# A Minibinder on the Helix and Strand Surface of a Bacterial Transcriptional Regulator

The surface covered by the binder was made up of the target's helices, its neighbouring strands and a proline-rich loop. It mixed charged side chains, many of them basic, with aromatic and aliphatic ones. The target was a bacterial transcriptional regulator, possibly a single domain of the full protein, and the binder was a helical protein of 82 residues.

Target sequence: MRAHTLSRQLREGNLFAEQCPSREVLKHVTSRWGVLILVALRDGTHRFSDLRRKMGGVSEKMLAQSLQALEQDGFLNRVSYPVVPPHVEYSLTPLGEQVSDKVAALADWIELNLPQVLAQRERLSDGG

Starting binder sequence: PLVEITEELVSLAFRELRRYKRENGDGPSDEEFVGYFFRNILGVDPAEVEDDDFDFLLWAADVGEDNMTEEDRATVRAYIAR

The predicted pose of the binder on its target:
Amino acid sequence: MRAHTLSRQLREGNLFAEQCPSREVLKHVTSRWGVLILVALRDGTHRFSDLRRKMGGVSEKMLAQSLQALEQDGFLNRVSYPVVPPHVEYSLTPLGEQVSDKVAALADWIELNLPQVLAQRERLSDGG
Amino acid sequence: PLVEITEELVSLAFRELRRYKRENGDGPSDEEFVGYFFRNILGVDPAEVEDDDFDFLLWAADVGEDNMTEEDRATVRAYIAR
């Protein structure tokens, strides 16, 4: 029963269906800025400005949109603090911690294998 | 500083937020609005705005002018006066 159900899901290709909700979630957590947000928040709570400074090259618009998507997926807590100085903070939900583990593993793999990737890129750029 | 948070600036931000929501609906976040406000209304790169000033306006937008309590308004006055 369980093995048959899993096999059917794989054959139906939920991730390969264009309108599958899984693809929207996948897009959010694997985007350039989504990965960085999920990794950064492993270190604890951040304000918007903290994330913007940590994530070199991100525009405020892209950061805002990425945060909104991750929050709507249930991966982030967003808490408003009216005390001085007033601010909004972001942190990972329990579900966000789980998905952050997955994207951090991908980021770690990239860092460990970066020399090989760059060497291959150099060979192809030189034309052989 | 490139921007000074005054009563006039906060009043402008709330007026522009109302216009922004009329034009764009409820889809865009308050984070997106605050970035837009500095960049497109004030002509200032949000990256050059003091962190506390950006975060203050984000908090104010999140609360919403019509939802501010007297404690919230006191916080606004205290921030402006700092």

Each variant was built on the running best, initially the starting design, and compared with it. All structures and binding effects were computed rather than measured, and may be mistaken.

## Helix 2 and the following loop

The first variant combined E32Q, in the binder's helix 2, with P46K, in the loop after it, and was predicted to diminish binding greatly. E32 had rested against target K61 and hydrogen-bonded to Q65; the glutamine touched K61 and A64 but lacked that bond. Like the proline, K46 lay against target E60, and it added a hydrogen bond to the backbone of target V58. Removing a negative charge near K61 or loosening the loop could each have been costly, but the effects could not be separated.

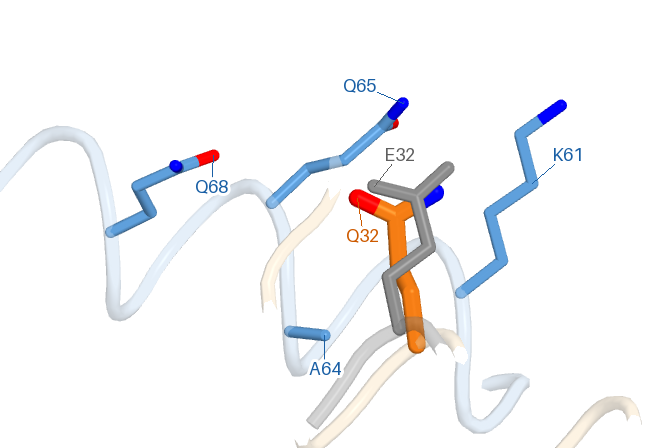
E32Q, with the old side chain in gray, the new one in orange, and target K61, A64, Q65 and Q68 in blue. Here and below, any dashes link polar atoms that lie close in one sampled model; the text goes by what most predictions agree on, which may be fewer bonds.

R39Y, also in helix 2, came out behind in the prediction. The arginine had formed a salt bridge with target E60, whereas the tyrosine found no lasting partner. A neutral ring was presumably a poor replacement for a long, positive side chain facing a carboxylate.

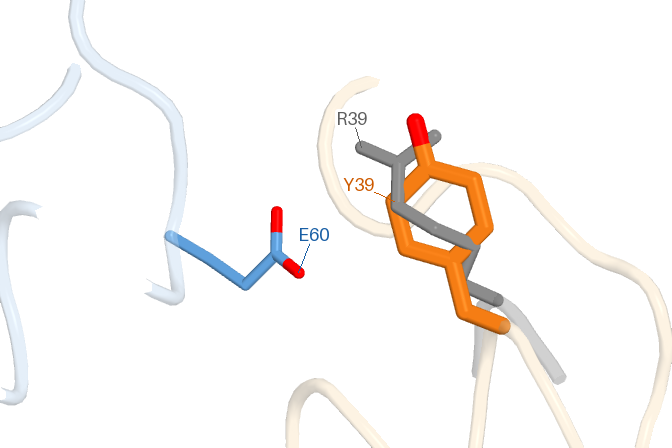
R39Y beside target E60.

Predicted affinity also fell with R39N. The short asparagine made no stable contact with the target, although the binder's A47 backbone now hydrogen-bonded to E60 and its F54 settled against the same residue. With an aromatic and a small polar replacement both behind, the lost salt bridge was the likeliest common cause.

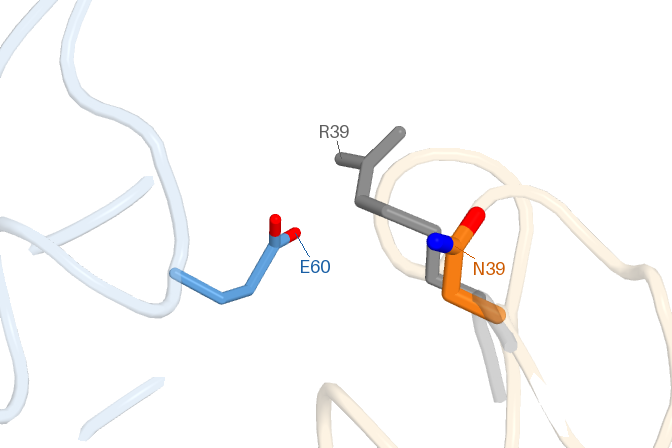
R39N and target E60.

The loop mutation A47E left predicted binding essentially unchanged. The alanine had only grazed target R52, and the glutamate merely brushed R52 and V58, forming no salt bridge. Elsewhere, binder F54 gained contact with R52, while binder W59 lost its hydrogen bond to target S80. The position seemed too peripheral for the added charge to matter, and the alanine was kept.

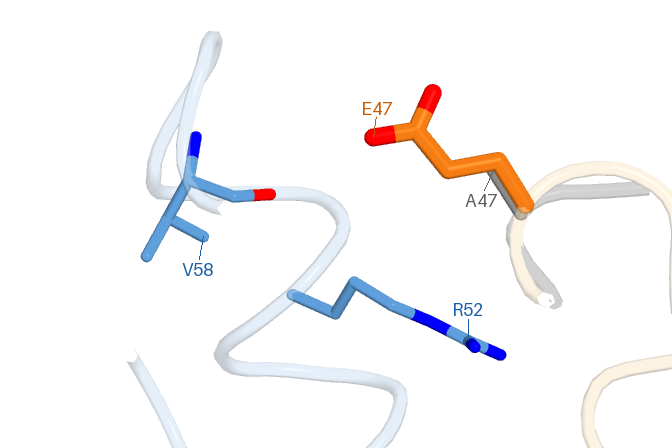
A47E near target R52 and V58.

P46N, in the same loop, was predicted to diminish binding. The asparagine preserved the proline's contact with target E60 and added a hydrogen bond to it, and binder F54 also came against E60. These gains did not explain the result. Proline restricts the backbone, so one possibility was that it had held the loop in a useful shape.

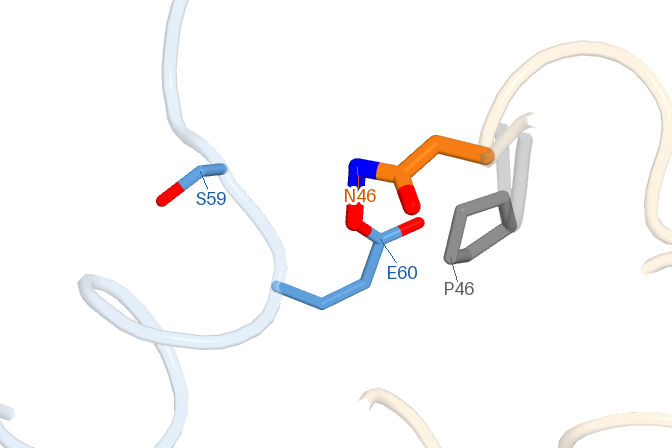
P46N with target S59 and E60.

## Helices 3 and 4 against the strands and proline-rich loop

With D62T, in helix 3, predicted affinity rose sharply. The aspartate had lain against target R78, forming a salt bridge with it and a hydrogen bond to S80. The threonine gave up those bonds, but hydrogen-bonded to R78 and packed against both R78 and V88. Its hydroxyl and methyl groups may have suited this partly polar, partly hydrophobic spot better than a carboxylate, which is costly to strip of water, especially as binder E31 already offered R78 a counter-charge. This variant became the running best.

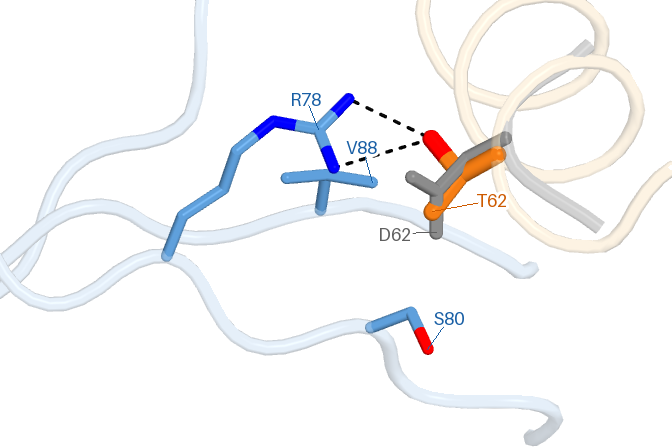
D62T with target R78, S80 and V88.

D55L, in the same helix, came out far behind in the prediction. The aspartate had contacted target R47 and H87, with a salt bridge to R47 and a hydrogen bond to S49; the leucine retained only the packing against R47. The losses spread, as binder D52 lost its salt bridge to R47, W59 its contact with H87, and T75 its hydrogen bond to the backbone of target P82. A polar side chain here apparently helped seat the surrounding interface.

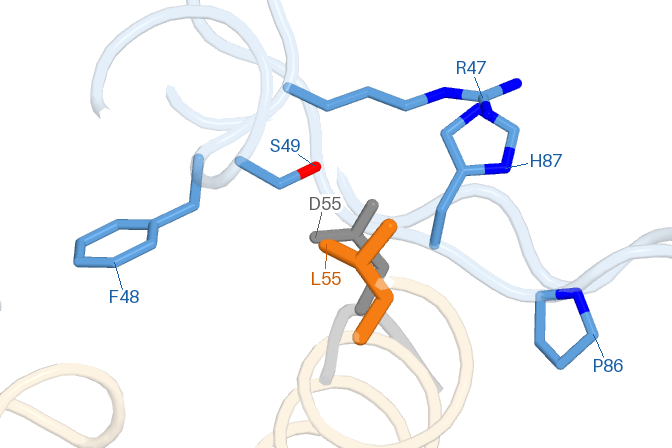
D55L among target R47, F48, S49, P86 and H87.

Y79V, in helix 4, was predicted to diminish binding substantially. The tyrosine had covered target P85 and P86, while the valine reached only P86. Aromatic rings stack well on prolines, and the smaller side chain probably left this part of the loop poorly covered.

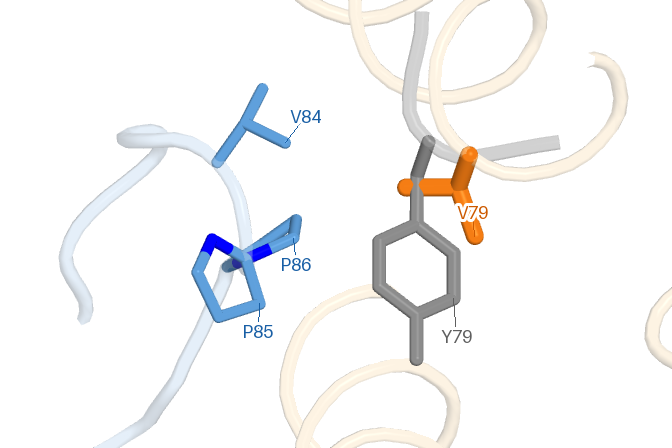
Y79V against target V84, P85 and P86.

## The patch around target F48 and Y90

Predicted affinity fell steeply with L58F in helix 3. The leucine had fitted against target F48 and V88, and the phenylalanine kept these partners while also reaching Y90. Binder F54 gained contact with target R52, but E31 no longer packed against Y90, and binder G27 and S29 lost their hold on target Q68. The larger ring appeared to crowd the patch and shift the binder, at the expense of contacts some distance away.

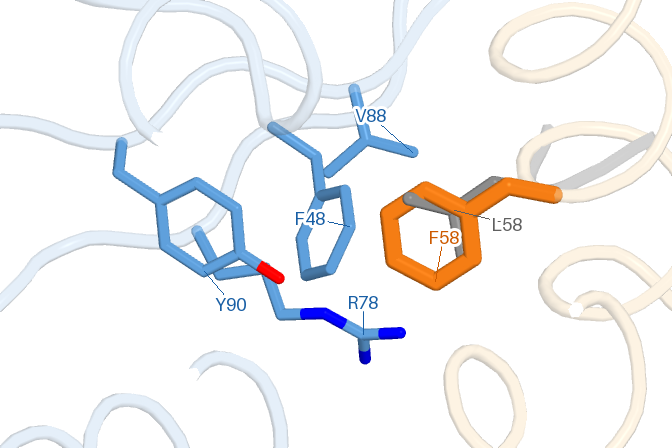
L58F with target F48, R78, V88 and Y90.

E31M, in helix 2, likewise came out far behind in the prediction. The glutamate had packed against target F48, A64 and Y90 while its carboxylate paired with R78 and hydrogen-bonded to Y90. Methionine preserved the packing and extended it to L67, but made neither polar bond. Binder D30 took up a salt bridge to R78 and T75 gained packing against target P82, while E32 lost contact with target K61. Despite its hydrophobic neighbours, position 31 seemed to need a charged tip.

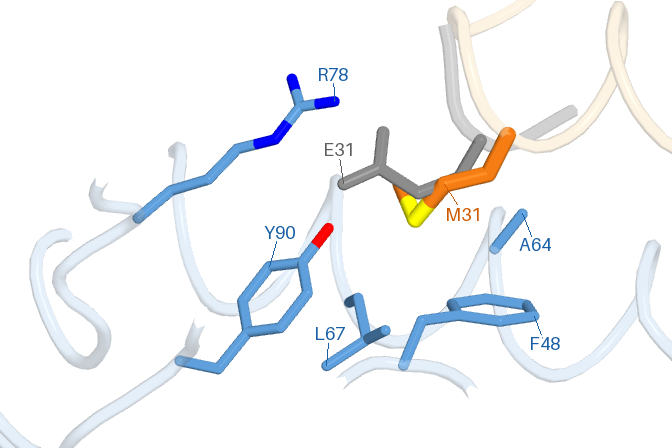
E31M among target F48, A64, L67, R78 and Y90.

## The polar flanks and the outer helices

R39N was next combined with D55T, and the pair was predicted to diminish binding. As before, N39 did not replace the salt bridge to target E60. T55 kept contact with H87 and hydrogen-bonded to the backbone of V88, but lost the aspartate's interactions with R47 and S49. Binder D51 picked up a hydrogen bond to S49, and binder D52 lost contact with target P85. Since R39N had already fallen behind on an earlier background, the threonine's own effect remained uncertain.

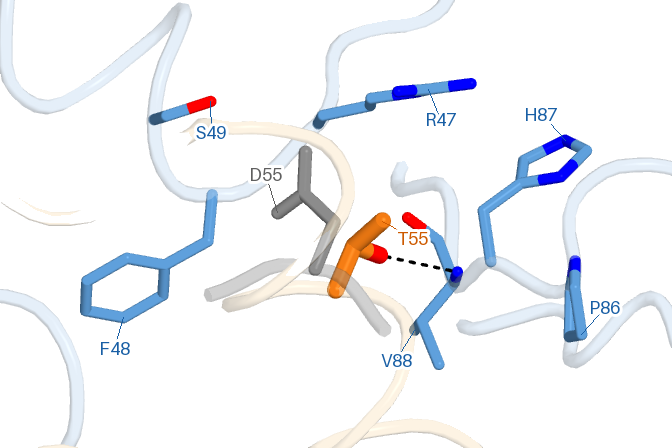
D55T with target R47, F48, S49, P86, H87 and V88.

G35H, in helix 2, produced a large fall in predicted affinity. The glycine had scarcely met target E60, whereas the histidine pressed against it. The salt bridge from binder R39 to E60 disappeared, as did the contact between binder E32 and target K61. New bonds from binder D30 to R78 and from the binder's A47 backbone to E60 did not compensate. The absence of a side chain had probably allowed the helix to approach closely.

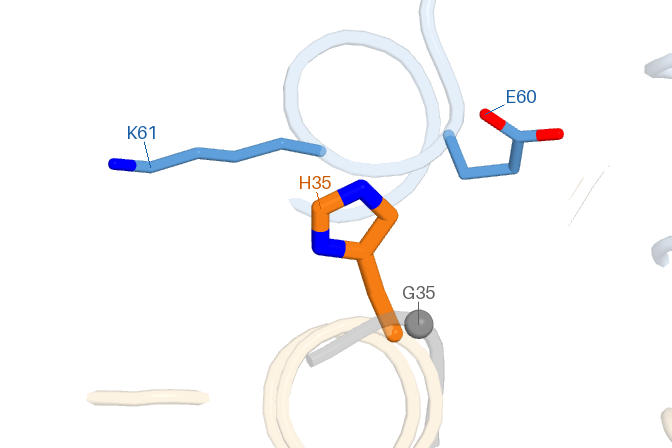
G35H facing target E60 and K61.

Together, L17K in helix 1 and T75V in helix 4 were predicted to boost binding. Neither leucine nor lysine at position 17 made sustained contact with the target. T75 had hydrogen-bonded to the backbone of target P82 and touched P86; the similarly shaped valine lost that bond but packed against both prolines. A nonpolar side chain plausibly suited this loop, although K17 could have contributed through the binder's fold or overall charge, and neither mutation was tested alone. Both were carried forward in the new running best.

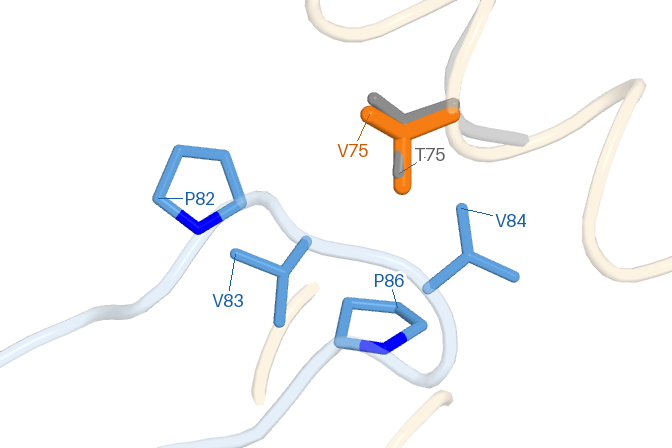
T75V beside target P82, V83, V84 and P86.

## Binder loops and helices facing the charged residues

A variant carrying the loop mutations S29G and P46Y came out behind in the prediction. The serine's packing against target Q68 gave way to a backbone hydrogen bond from the glycine. Y46 extended the proline's contact with E60 to target F48 and R52, while binder W59 exchanged its hydrogen bond to S80 for simple packing. Both mutations could have made their loops more flexible, but the decline could not be assigned to either one.

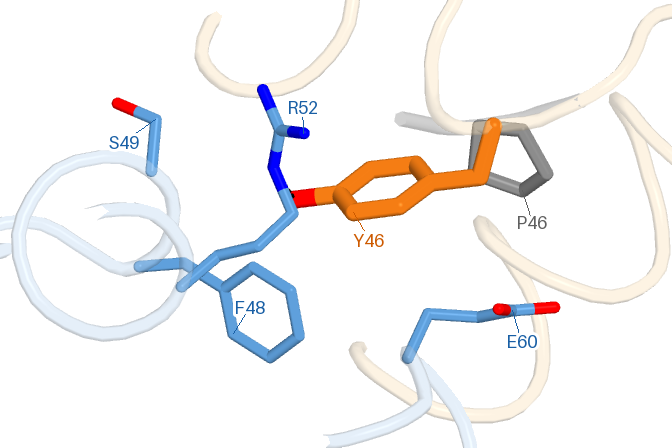
P46Y with target F48, S49, R52 and E60.

The combination of E31R and D55E was predicted to diminish binding severely. No reliable bound arrangement emerged, so the new contacts could not be described. E31R placed a positive charge where the glutamate had paired with target R78, and D55E lengthened a side chain that had fitted against R47 and H87 and hydrogen-bonded to S49. Charge repulsion was a plausible cause, though the longer acid might also have been responsible.

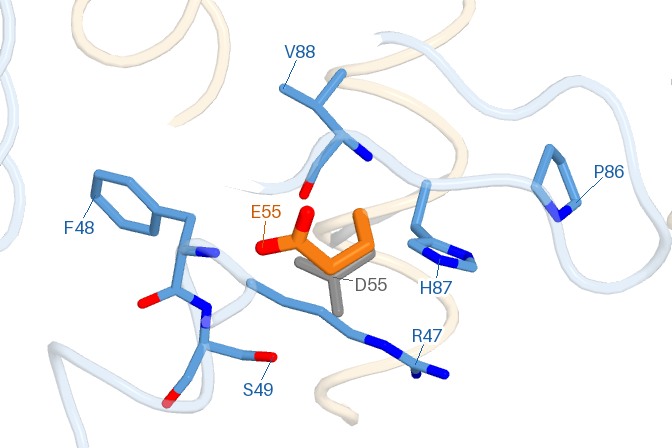
D55E, with the variant laid onto the earlier design's pose, near target R47, F48, S49, P86, H87 and V88.

When G35H was introduced into the running best that now carried K17 and V75, predicted affinity again fell steeply. The histidine contacted both target E60 and K61, and the backbones of binder P46 and A47 gained hydrogen bonds to target R52 and E60, respectively. Once more, binder R39 lost its salt bridge to E60 and E32 its contact with K61. The recurrence supported the inference that a bulky side chain here displaced its neighbours' interactions.

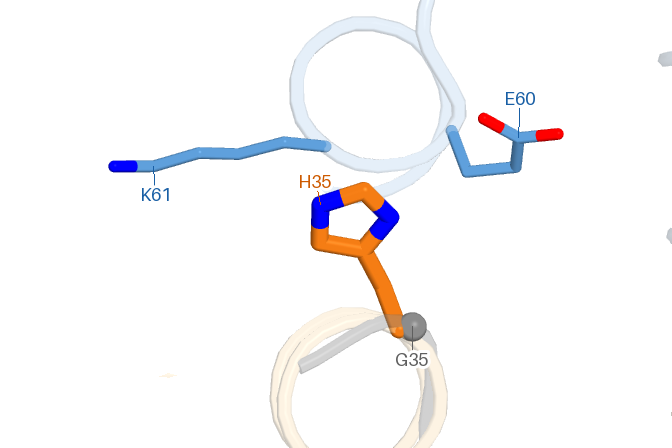
G35H against target E60 and K61.

## What the target favored

The best design overall carried L17K, D62T and T75V. It came out far ahead of the starting design in the prediction, and its interface was modelled with confidence.

Final binder sequence: PLVEITEELVSLAFREKRRYKRENGDGPSDEEFVGYFFRNILGVDPAEVEDDDFDFLLWAATVGEDNMTEEDRAVVRAYIAR

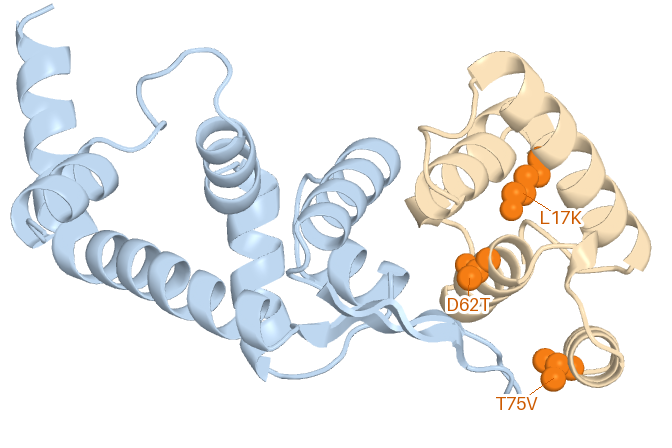
The whole final complex, with the target in pale blue, the binder in pale orange, and side chains that differ from the start as orange spheres.

The predictions favored well-placed polar anchors around closely fitted hydrophobic contacts. On the binder, these anchors were a glutamate at 31 for target R78 and Y90, an arginine at 39 for E60, and an aspartate at 55 for the site formed by R47, S49 and H87. Binder D51 and D52 supplied further charge pairing with the target's arginines, but were never varied. At position 62, a small, neutral threonine was strongly preferred to aspartate, even beside R78.

The target's proline-rich loop favored nonpolar and aromatic cover, supplied by the binder's Y79 and the untested F56 and W59. Valine at 75 fitted this pattern, although its benefit was seen only together with K17. Elsewhere, the predictions favored leucine at 58 against target F48 and V88, glycine at 35 and proline at 46. They argued against adding bulk at 35 or 58, shrinking the side chain at 79, or exchanging the charged anchors for hydrophobic residues, even where the replacement touched more of the target.